Engineer: The target is a metal-binding protein, possibly one domain of it, whose helices present greasy side chains among polar and charged ones. How can a 74-residue minibinder cover the former while accommodating the latter?

Target sequence: MHKDELLELHEQMVTIMEHFRNHETVDGSLFDPYDELDVDPSHVHKSKSEHKHAVFVLGNALANVMSEDEFSPAGRVGKRMKELADDAESKI

Starting binder: NLKSLKTIMKGLIKVIKSLEKVITDPELREEAREIIEVLEEEREFGEDPEESRKVIKDALKFLVKILKDVFKNN

Analyst: It starts by laying helices 1 and 3 against the site. All structures and outcomes here are computed by a model, with nothing measured at the bench.

Engineer: Our first baseline is that starting binder. What happens with p.Ser18Gly and p.Leu19Ala in helix 1?

Analyst: The pair comes out far behind in the prediction. Ser18 only grazes target Leu9 and Gln12, while Leu19 rests against Leu9. The variant has no reliable placement. Lost hydrophobic bulk or a glycine-loosened helix could be responsible.

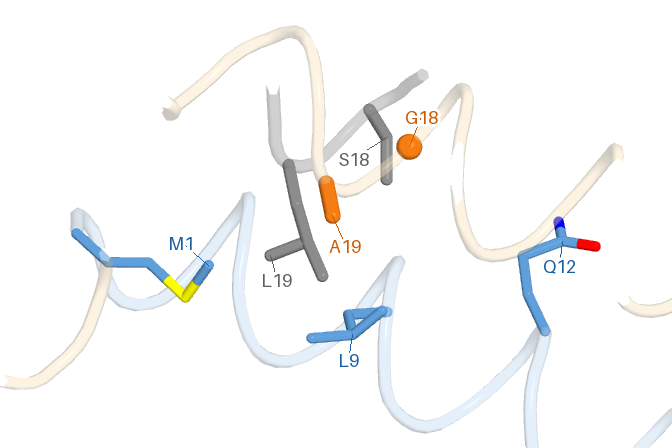
Binder p.Ser18Gly and p.Leu19Ala by target Leu9 and Gln12, with old side chains gray, new ones orange and target residues blue. Here and below, any dashes link polar atoms that lie close in one sampled model; some don't hold up in repeat predictions, and the text doesn't count them.

Engineer: And p.Lys57Glu, in helix 3?

Analyst: It lands far behind in the prediction. Lys57 only brushes target Met66, and the glutamate variant cannot be placed confidently. Charge reversal may matter, but that faint contact doesn't explain the drop.

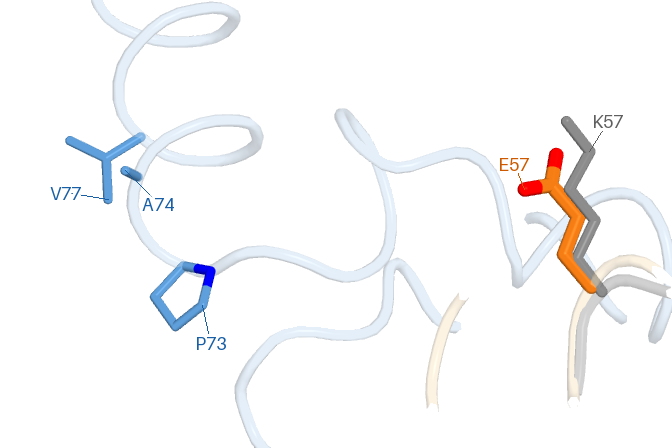
Binder p.Lys57Glu with target Pro73, Ala74 and Val77.

Engineer: How about p.Val15Trp with p.Val22Phe, both in helix 1?

Analyst: The prediction puts them far behind. Val15 sits against target Gln12 and Met13, and Val22 skims Met1. With both rings present, no dependable pose emerges. Crowding is plausible, though neither mutation is tested alone.

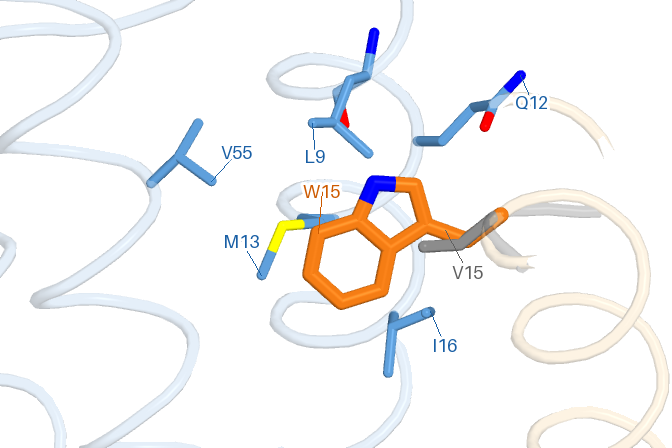
Binder p.Val15Trp laid onto the baseline pose, near target Gln12 and Met13.

Engineer: What of p.Val64Leu in helix 3, with p.Asn74Gln at the tail?

Analyst: Together they come out ahead in the prediction and become the baseline. Val64 hardly reaches target Phe56 and Gly59, whereas Leu64 settles against Asn60 and Ala63. Binder Leu67 also gains target Met13. Gln74 loses the hydrogen bond Asn74 makes to target Lys52. Leucine's longer reach may be what helps, but the trial cannot separate the two.

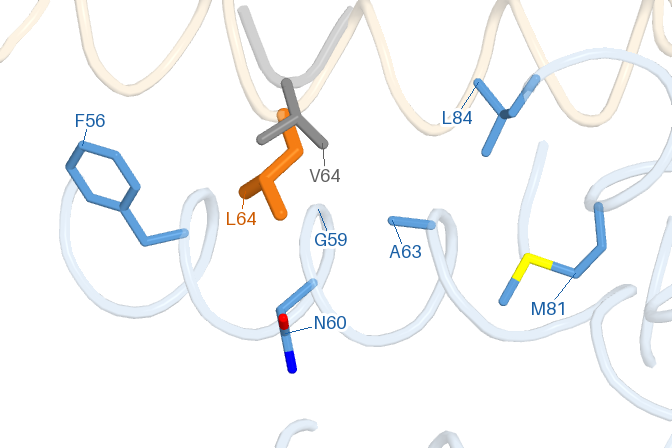
Binder p.Val64Leu with target Phe56, Gly59, Asn60 and Ala63.

Engineer: Where does p.Ile56Ala, in helix 3, leave us?

Analyst: Far behind the new baseline in the prediction. Ile56 leans on target Met66, which alanine scarcely reaches. Binder Leu60 picks up Met66 but loses Phe20, and Leu64 loses Ala63. Isoleucine's bulk probably helps seat the whole helix.

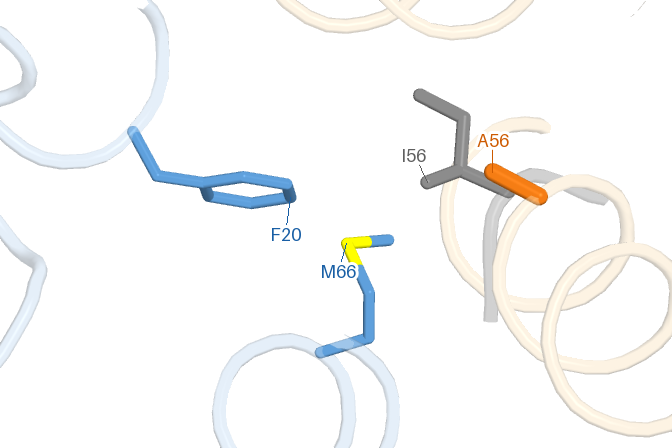
Binder p.Ile56Ala with target Phe20 and Met66.

Engineer: What does p.Ile8Arg do in helix 1?

Analyst: This trial also comes out far behind in the prediction. Ile8 nestles against target His19, Phe20 and Glu24, while arginine leaves the pose uncertain. Although a glutamate is nearby, a long charged side chain presumably suits those rings poorly.

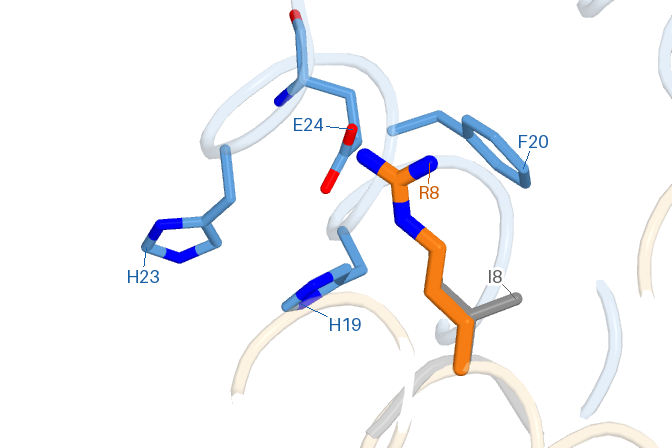
Binder p.Ile8Arg laid onto the baseline pose, near target His19, Phe20 and Glu24.

Engineer: Suppose we combine p.Leu19Met and p.Gln74Tyr?

Analyst: The combination falls far behind in the prediction. Met19 keeps leucine's contact with target Leu9, and Tyr74, like glutamine, only grazes Lys52. Elsewhere, target Phe56 loses binder Leu67 and Phe71 and gains Lys68. That rearrangement may be costly, but it cannot be pinned on either mutation.

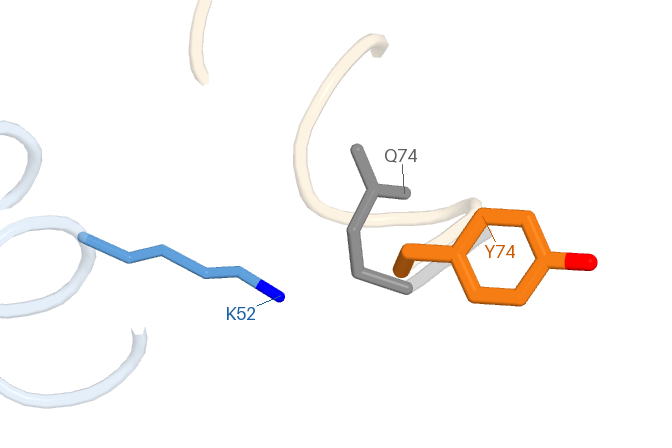
Binder p.Gln74Tyr by target Lys52, with the baseline binder laid onto the variant's pose.

Engineer: And p.Phe71Trp, late in helix 3?

Analyst: Tryptophan comes out behind in the prediction. Phe71 touches target Met1, Leu6, Leu9, Lys52 and Phe56. Trp71 gives up Met1 and Phe56 and adds Val55. Binder Gln74 gains a hydrogen bond to Lys52, among other new contacts, but Leu67 loses Met13. The larger ring seems to unsettle the surrounding fit.

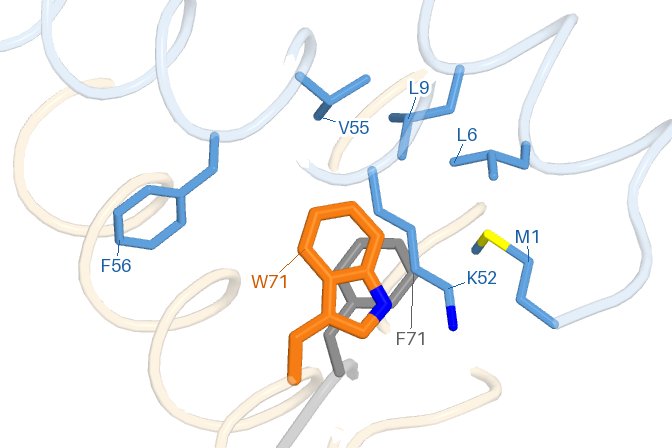
Binder p.Phe71Trp among target Met1, Leu6, Leu9, Lys52, Val55 and Phe56.

Engineer: How does p.Ile8Val fare?

Analyst: It ends up behind in the prediction, though less severely than arginine. Valine keeps target His19 and Phe20 but no longer reaches Glu24. Together, the two variants suggest this position needs both nonpolar character and isoleucine's length.

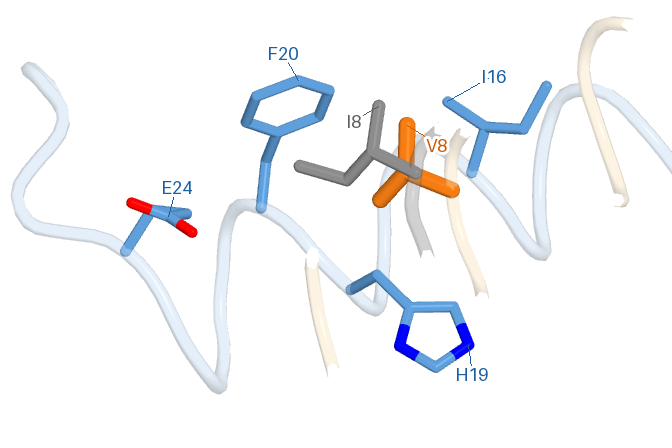
Binder p.Ile8Val with target His19, Phe20 and Glu24.

Engineer: What about p.Leu19Val alone?

Analyst: In the prediction, it comes out behind. Valine still meets target Leu9, but other contacts shuffle: binder Val22 gains Met1 as Phe71 loses it, and Lys68 replaces Leu67 on Phe56. Leucine's shape may seat the binder better, and valine is generally less comfortable in helices.

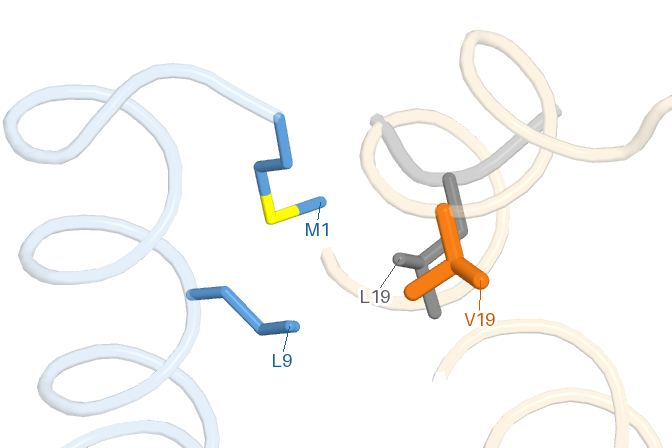
Binder p.Leu19Val with target Met1 and Leu9.

Engineer: What follows from p.Leu67Glu in helix 3?

Analyst: The design drops far behind in the prediction. Leu67 lies against target Met13, Val55 and Phe56, and with glutamate no convincing complex forms. Burying a carboxylate among those nonpolar groups would probably cost its hydration with little in return.

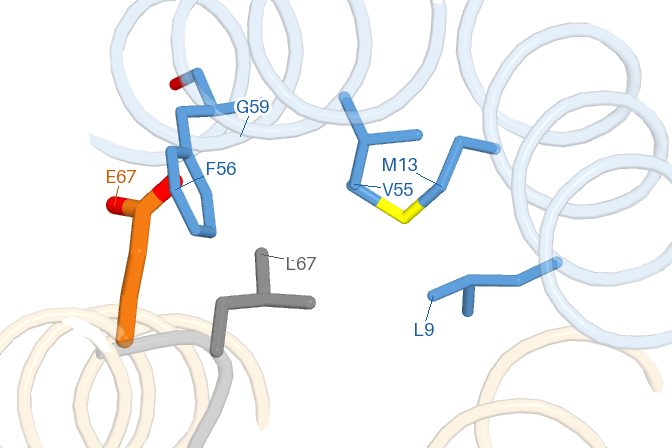
Binder p.Leu67Glu with target Met13, Val55 and Phe56.

Engineer: And p.Gly11Asn, in helix 1?

Analyst: Asparagine comes out ahead in the prediction and joins the baseline. Glycine barely meets target Ile16, whereas Asn11 rests on it. Binder Leu60 gains Met66, Phe71 gains Val55, and Lys68 takes over Phe56 from Leu67. The side chain may fill a gap or steady the helix. That Phe56 exchange also appears in variants that fall behind, so it is a poor guide alone.

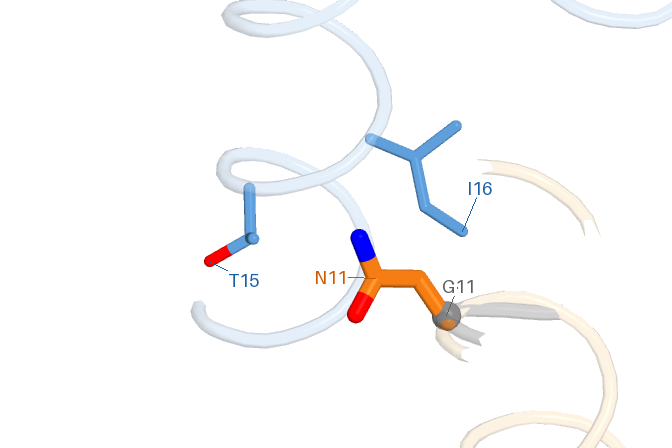
Binder p.Gly11Asn with target Thr15 and Ile16.

Engineer: What does p.Leu67Ser give?

Analyst: A design far behind in the prediction. Leu67 now touches target Met13 and Val55, and the serine variant has no trustworthy pose. Serine is uncharged, so this and the glutamate result both point to a need for hydrophobic bulk.

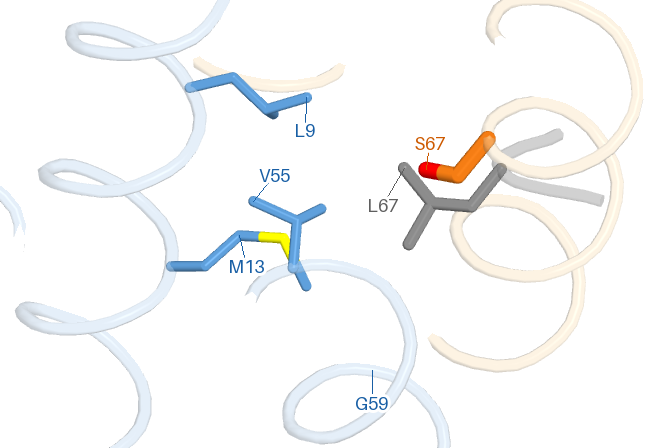
Binder p.Leu67Ser with target Met13 and Val55.

Engineer: How does p.Val15Pro turn out?

Analyst: The prediction has it ahead, and the baseline takes it on. Pro15 contacts target Gln12 just as valine does. Binder Lys14 gains Gln12, while Ser18 loses a hydrogen bond to it and Asn11 loses its packing against Ile16. Proline usually disrupts helices. A local bend might suit this surface, but the contacts don't explain the gain.

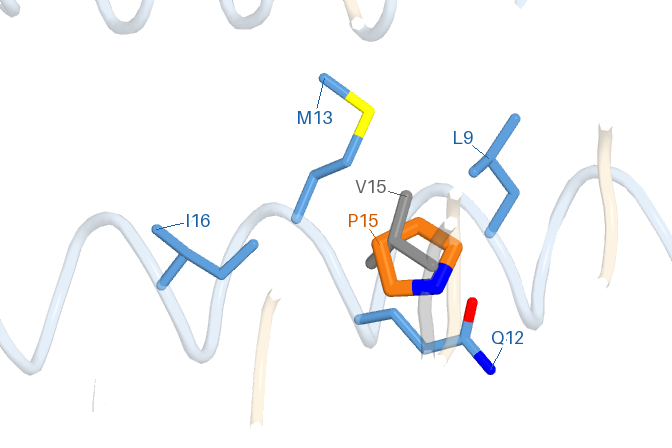
Binder p.Val15Pro with target Gln12, Met13 and Ile16.

Engineer: What about p.Phe71Leu?

Analyst: Leucine comes out far behind in the prediction. It keeps target Leu6 and Lys52, trades Met1 for Phe56, and adds a backbone hydrogen bond to Lys52. Binder Lys14 loses Gln12. Since tryptophan also trails, this spot seems to prefer a ring of phenylalanine's size.

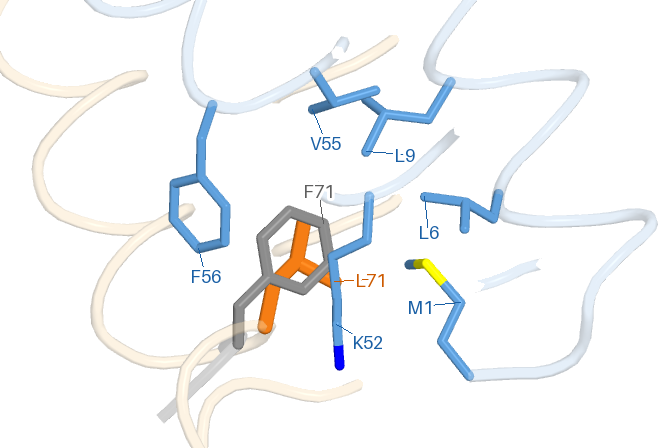
Binder p.Phe71Leu among target Met1, Leu6, Lys52 and Phe56.

Engineer: And p.Ser4Ala, early in helix 1?

Analyst: That mutation comes out behind in the prediction. Ser4 hydrogen-bonds to target His19 and Glu24, with a backbone bond to His19 as well. Alanine loses all of these and only skims His23, while binder Ile8 loses Glu24. The hydroxyl likely anchors this end of the helix.

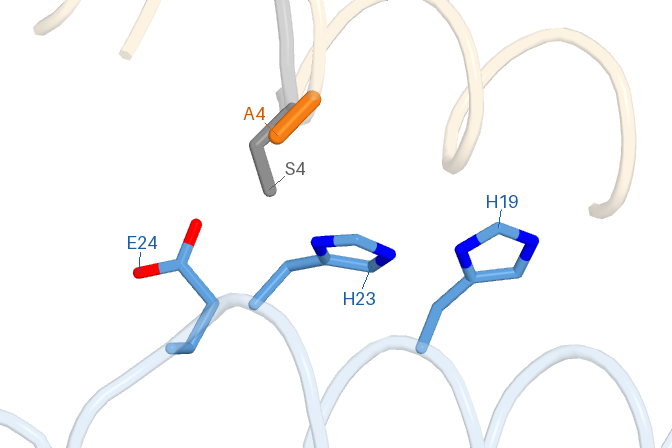
Binder p.Ser4Ala with target His19, His23 and Glu24.

Engineer: Which design is best overall?

Analyst: The one carrying p.Gly11Asn, p.Val15Pro, p.Val64Leu and p.Asn74Gln. It comes out far ahead of the start in the prediction, with a confidently modelled interface.

Final binder: NLKSLKTIMKNLIKPIKSLEKVITDPELREEAREIIEVLEEEREFGEDPEESRKVIKDALKFLLKILKDVFKNQ

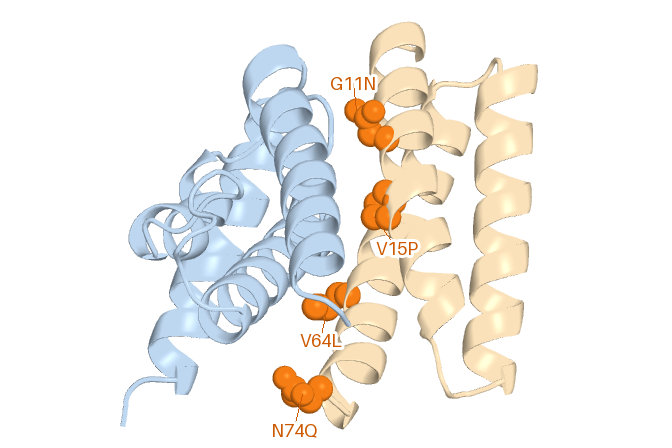
The final complex, with the target pale blue, the binder pale orange and side chains that differ from the start as orange spheres.

Engineer: So what does this target want from a binder?

Analyst: The predictions favor closely fitted nonpolar side chains on both helices. In helix 3, that means Ile56 on target Met66, Leu67 on Met13 and Val55, and Phe71 against Met1, Leu6 and Lys52. Binder Leu60 and Leu64 extend that surface, though neither is tested alone.

In helix 1, they favor Ile8 against target His19 and Phe20, Leu19 on Leu9, and Ser4 hydrogen-bonding to His19 and Glu24. Asparagine beats glycine at binder position 11 and proline beats valine at 15, for less certain reasons.

They disfavor charge at binder position 8, polar residues at 67, glutamate at 57, losing the hydroxyl at 4, shrinking 8, 19 or 56, and either a larger ring or leucine at 71.